# Designing a minibinder against a Pandoraea OB-fold protein

The target is a bacterial OB-fold domain-containing protein from Pandoraea.

Target sequence: MLSAPTHAQINVPQAGTTAGGTVAVPTVMPRAVTVEQALKAPKDMEAVIEGHIVNRIKHEHYTSQDPSGTIEIELDDKYLPKGQQITPETLVRITGEVDTHRMKPNDIDVKRIDIVK

Starting binder: SEEHDRKVDEFEAALARRLEGHPELMKNSPLTIGLDTAAANILEENPDMAVSELFNDETLDEIFALAEEMYADRPEVLKALARAERILKAQNQ

All structures and outcomes here are computed predictions, not experimental measurements.

1. What does I33P+D36G do to the starting binder? It is expected to reduce affinity sharply, so the start remains the parent. Binder Ile33 had rested on target Thr63, Thr70, Ile71 and Glu72, with binder Asp36 near the like-charged Glu72. The variant has no reliable bound model. Both replacements could destabilize helix 2, so neither can be singled out.

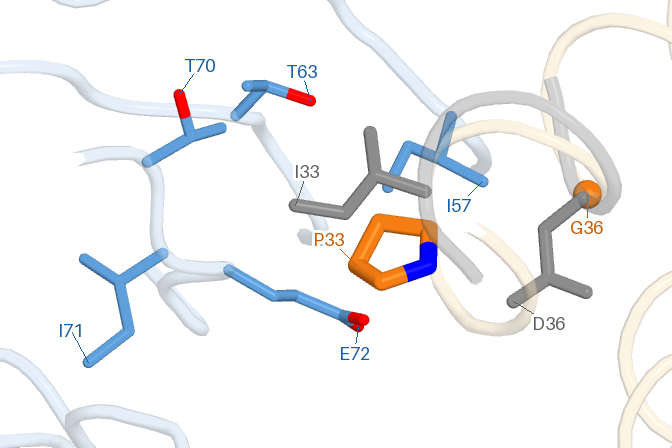
I33P+D36G laid onto the parent's pose, with old side chains gray, new ones orange, and target residues including Thr70 and Glu72 blue. Dashes in these pictures mark polar contacts in a single prediction; the text counts only contacts that most of the models share.

2. How does E12Y+R74Q compare? Predicted affinity is about the same, and the parent stays. Binder Tyr12 trades Glu12's salt bridge with target Lys58 for a hydrogen bond to the target's Met103 backbone and packing against its Lys104. Two packing contacts disappear elsewhere, so gains and losses may cancel. Binder position 74 has no lasting contact either way.

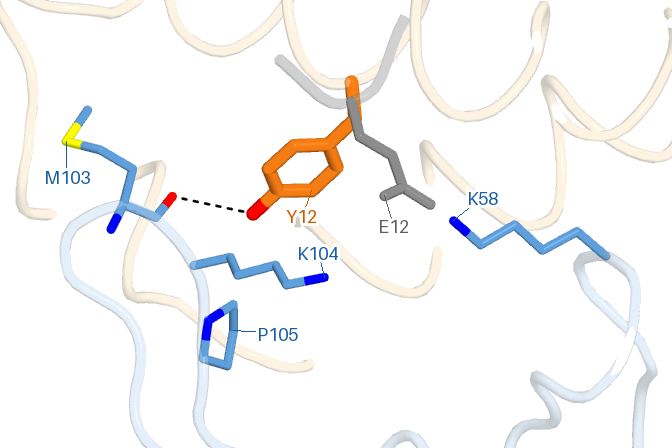
E12Y with target Lys58, Met103 and Lys104.

3. What follows from N41Q+L66R? The pair is expected to enhance affinity, and this variant becomes the parent. Neither position steadily touches the target, before or after. Binder Glu12 no longer lies near target Glu72, which may ease repulsion, but neither mutation can be credited alone.

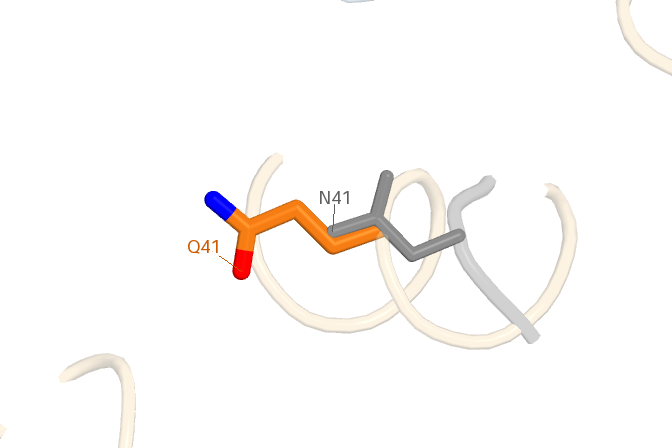
N41Q, with no target residue close enough to draw.

4. What is the effect of D5N+I33F? A large loss of affinity is expected. Binder Asp5 had hydrogen-bonded to the backbone of target His59, and binder Ile33 had lain against the target's strands. Now the binder cannot be placed with confidence. The lost charge, the bulkier ring or both could be responsible.

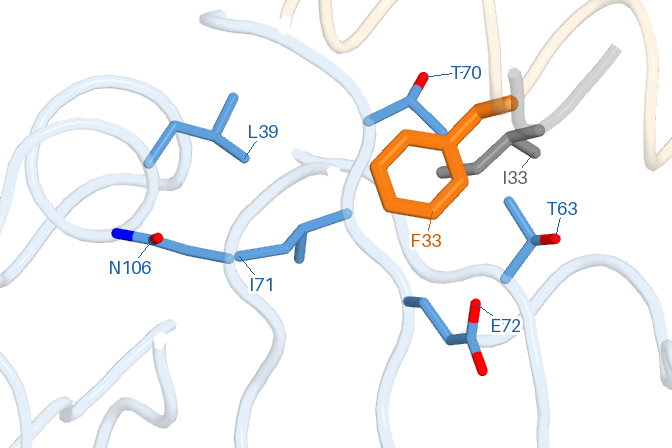
I33F with target Thr63, Thr70, Ile71 and Glu72.

5. Does V8L change anything? Affinity is expected to stay about level, and the mutation is not kept. Either side chain reaches from helix 1 to target Lys58. Binder Ile33 adds contact with target Ile57, to no evident benefit.

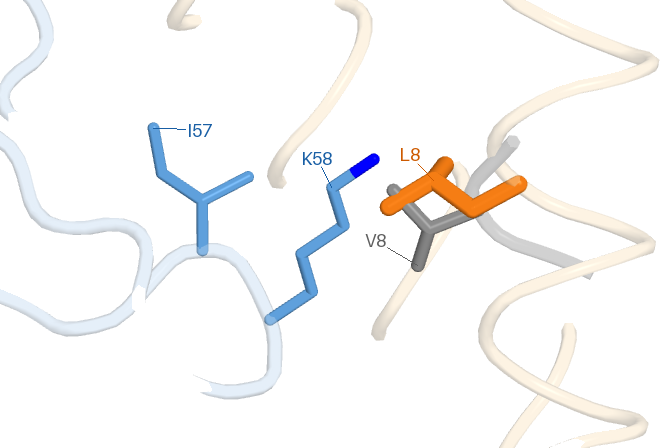
V8L with target Ile57 and Lys58.

6. How does M26Y+T37D fare? It is expected to reduce affinity greatly. Binder Met26 had only brushed the target loop from Met103 to Pro105, and binder Thr37 had grazed target Asn55, Ile57 and Thr63. Such light contacts do not explain why no dependable complex emerges.

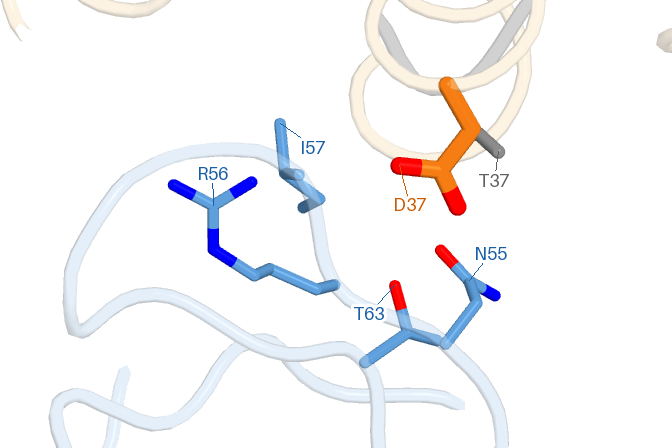
T37D laid onto the parent's pose, with target Asn55, Ile57 and Thr63.

7. What happens with K27I? Lower affinity is expected. Lys27, in the binder's loop, had hydrogen-bonded to the backbone of target His101 and Lys104 and leaned against the latter. Isoleucine, whose side chain cannot form hydrogen bonds, merely skims target Pro105, apparently offering nothing in exchange.

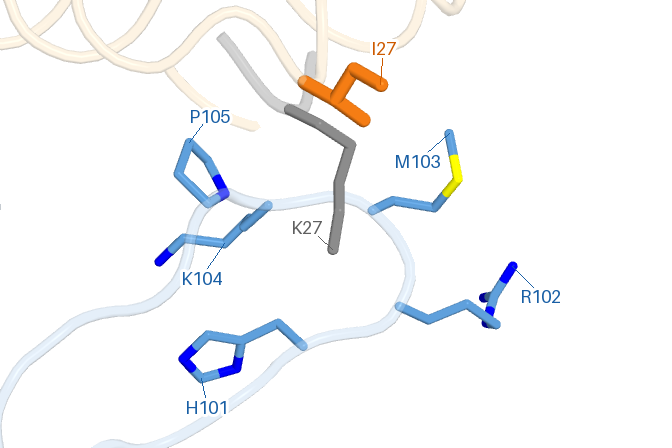
K27I with target His101, Lys104 and Pro105.

8. Where does I33W leave the binder? This mutation is expected to reduce affinity. Of the target patch that binder Ile33 covered, Trp33 keeps only Thr70, and binder Lys27 loses its hydrogen bond to target Lys104. The large ring probably fits these strands less snugly than a compact, branched side chain.

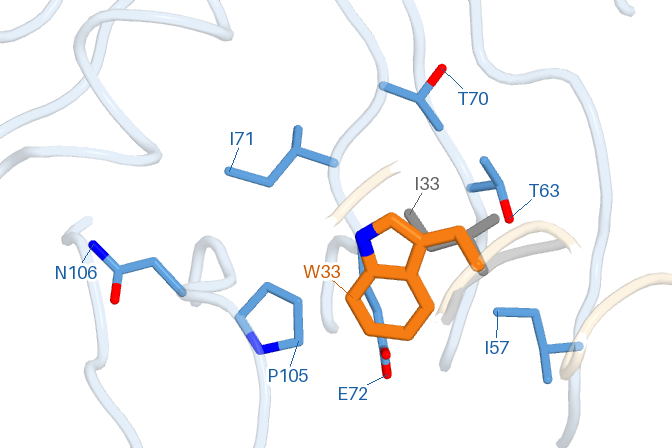
I33W with target Thr63, Thr70, Ile71 and Glu72.

9. What does D9Q bring? Affinity is expected to fall. Binder Asp9, on helix 1, had formed a salt bridge with target Lys58, which the neutral glutamine hardly contacts. The negative charge seems to matter here.

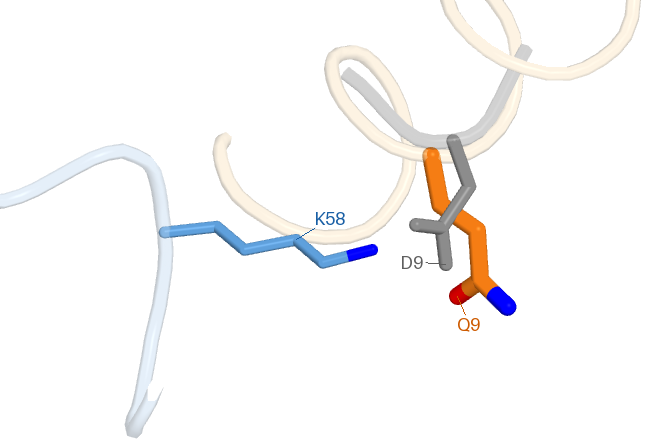
D9Q with target Lys58.

10. How does E12D turn out? It is expected to reduce affinity. Binder Asp12 keeps the charge but loses the salt bridge to target Lys58, leaving a glancing contact with target Lys104. One methylene shorter than glutamate, it probably lacks the reach.

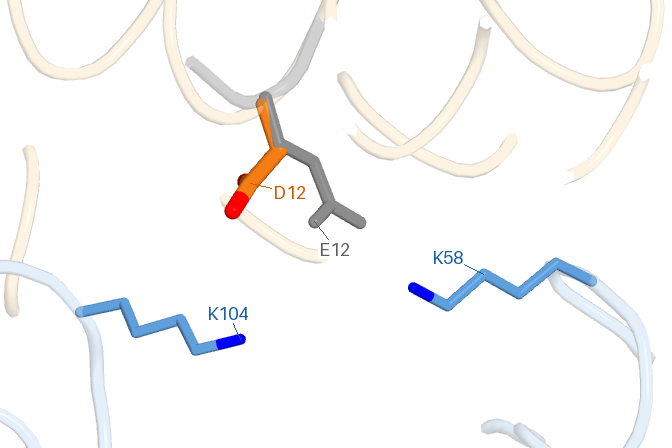
E12D with target Lys58 and Lys104.

11. What comes of N28W? Little change in affinity is expected, so the parent stands. Both residues at this binder loop position only graze target Pro105, so the ring adds no real packing. Binder Lys27 loses its bond to target Lys104, and binder Ile33 its contact with target Glu72, at no clear cost.

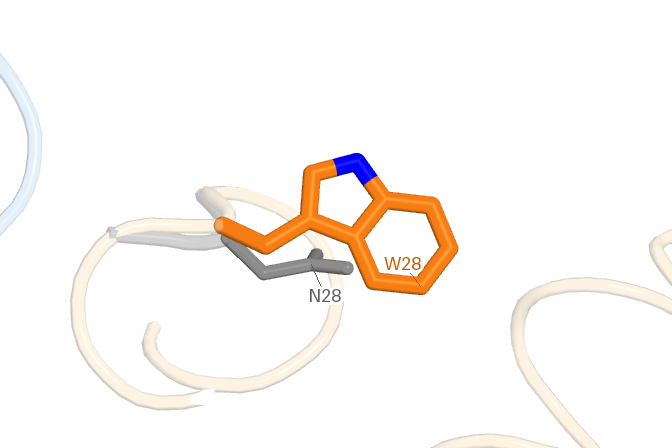
N28W, with no target residue close enough to draw.

12. How does the binder respond to S29M+I33E? The pair is expected to reduce affinity severely, and no trustworthy bound arrangement is found. Binder Ser29 had nestled against target Leu39 and Pro105 and hydrogen-bonded to the backbone of target Thr70. Methionine may crowd that site, while binder Glu33 may repel target Glu72.

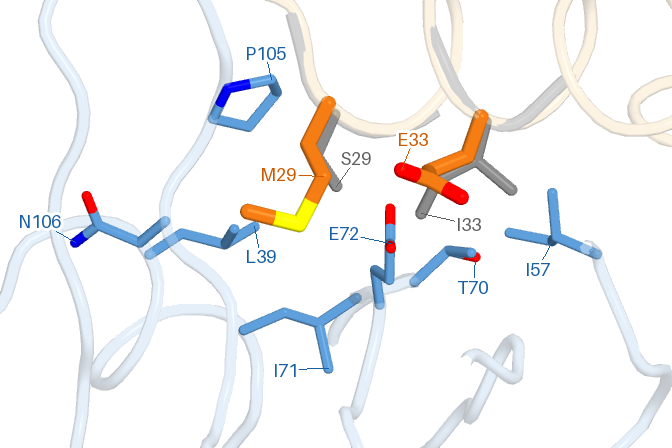
S29M+I33E laid onto the parent's pose, with target Leu39, Thr70, Glu72 and Pro105.

13. What about K27P? Predicted affinity holds roughly steady, and the parent is retained. Proline gives up the lysine's hydrogen bonds but sits against target Met103 and Lys104, while binder Glu12 switches its salt bridge from target Lys58 to Lys104. These contacts may offset the losses, which include binder Ser29's hold on target Leu39 and Thr70.

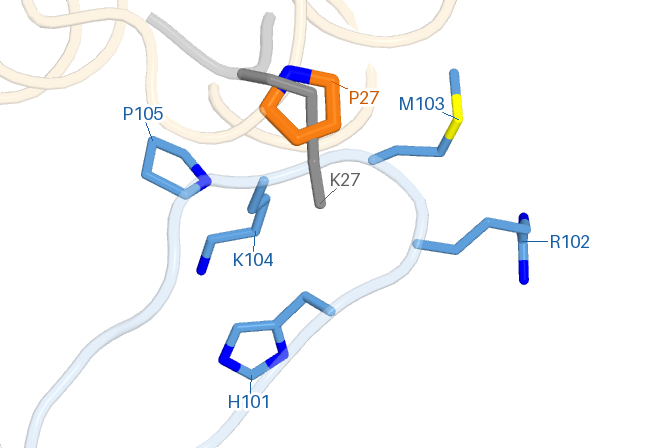
K27P with target His101, Met103 and Lys104.

14. What does S29K do? A steep drop in affinity is expected, and the complex can no longer be modelled confidently. The binder's small serine had fitted among target Leu39, Thr70 and Pro105, where a long, charged lysine probably finds no room.

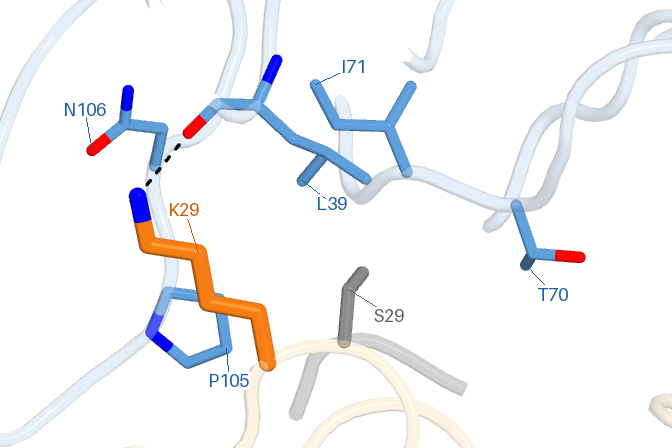
S29K with target Leu39, Thr70 and Pro105.

15. How does D5W compare with the parent? It is expected to reduce affinity drastically, leaving no credible bound model. Binder Asp5 had touched target His59 and hydrogen-bonded to its backbone. Tryptophan likely cannot reproduce that close polar fit.

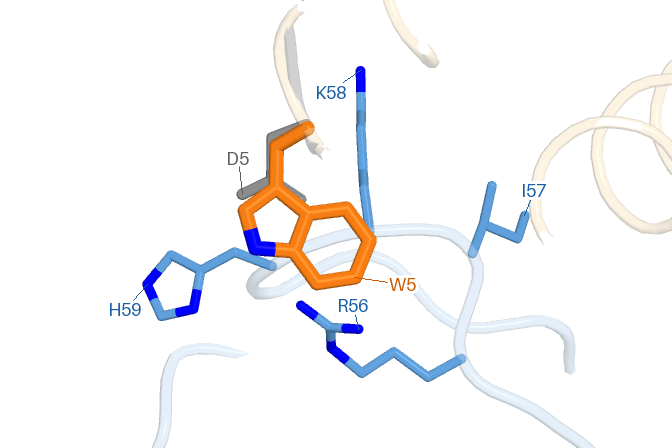
D5W laid onto the parent's pose, with target Lys58 and His59.

16. What is the result of I33E alone? Reduced affinity is expected. Binder Glu33 hydrogen-bonds to target Thr63 and still touches target Thr70 and Glu72, but loses target Ile71 and sets its negative charge beside Glu72. The setback is milder than with S29M+I33E, suggesting that S29M contributed there.

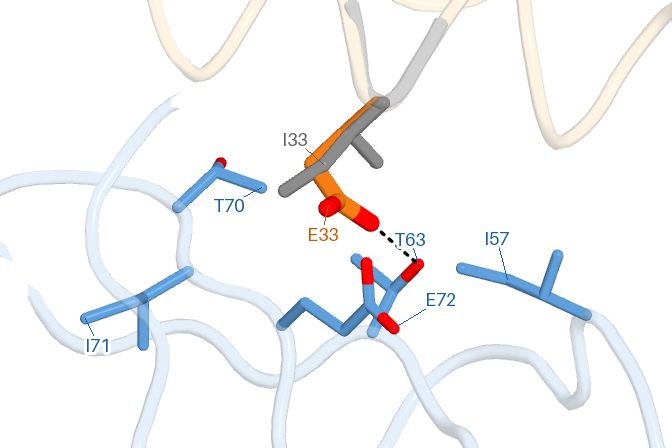
I33E with target Thr63, Thr70, Ile71 and Glu72.

17. How does A38G fare? It is expected to enhance affinity and is carried into the parent. Neither residue at this helix 2 position steadily contacts the target, but binder Arg74 gains a hydrogen bond to target Thr70. Removing the methyl group may let the binder settle differently, with a net benefit even though its Glu12 again approaches target Glu72.

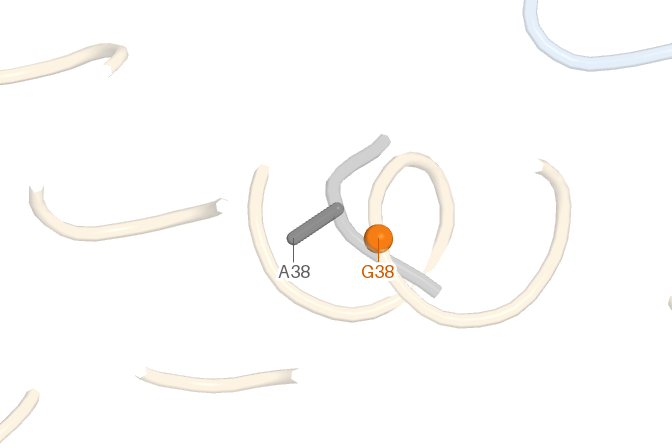
A38G, with no target residue close enough to draw.

18. What happens with L31V? This mutation is expected to enhance affinity greatly and is kept. Position 31, on binder helix 2, has no steady target contact in either form. However, binder His4 gains a hydrogen bond to the backbone of target Ile57, and binder His4 and Asp5 now press against target Lys58. Binder Glu12 leaves target Glu72, while binder Glu20 loses target Met103 and binder Lys27 its bond to target Lys104. The smaller side chain may repack the binder so that helix 1 sits better.

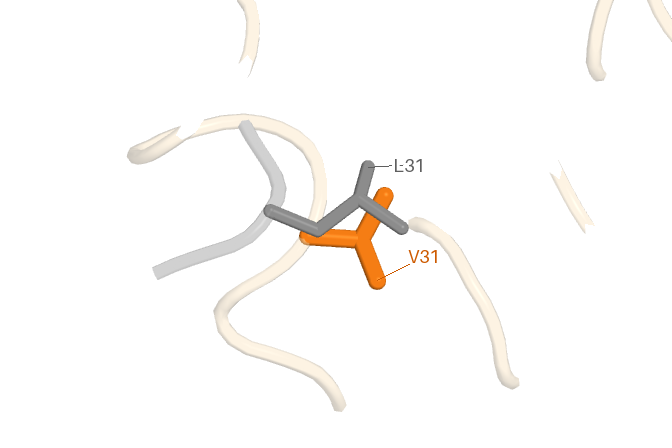
L31V, with no target residue close enough to draw.

The best design overall is L31V+A38G+N41Q+L66R, with far higher predicted affinity than the start and a confidently modelled interface.

Final binder: SEEHDRKVDEFEAALARRLEGHPELMKNSPVTIGLDTGAAQILEENPDMAVSELFNDETLDEIFARAEEMYADRPEVLKALARAERILKAQNQ

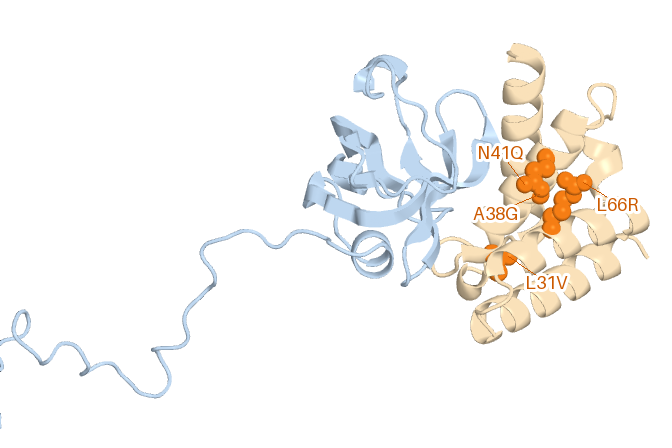
The final complex, with the target pale blue, the binder pale orange and side chains that differ from the start as orange spheres.

The predictions favor an acidic helix 1 around target Lys58 and His59: binder Asp5 for a backbone hydrogen bond, Asp9 and the longer Glu12 for salt bridges, and His4 and valine or leucine at position 8 for packing. Binder position 27 should engage the target loop around Lys104, as lysine and proline do, and isoleucine at 33 suits the strands around target Thr70 best among the residues tried. Serine is preferred at binder position 29, although it has no steady contact in the final model. That model also pairs binder Gln41 with target Asn55, binder Glu44 with target Arg56, and binder Arg74 with the backbone of target Pro67 and Ser68, contacts whose individual worth is untested.

The predictions disfavor bulk at binder positions 5, 29 and 33, an acid at 33, isoleucine at 27, a neutral residue at 9 and a shortened acid at 12. Every gain comes from positions without steady target contact when mutated, which favors keeping the contact residues while adjusting the helices that support them.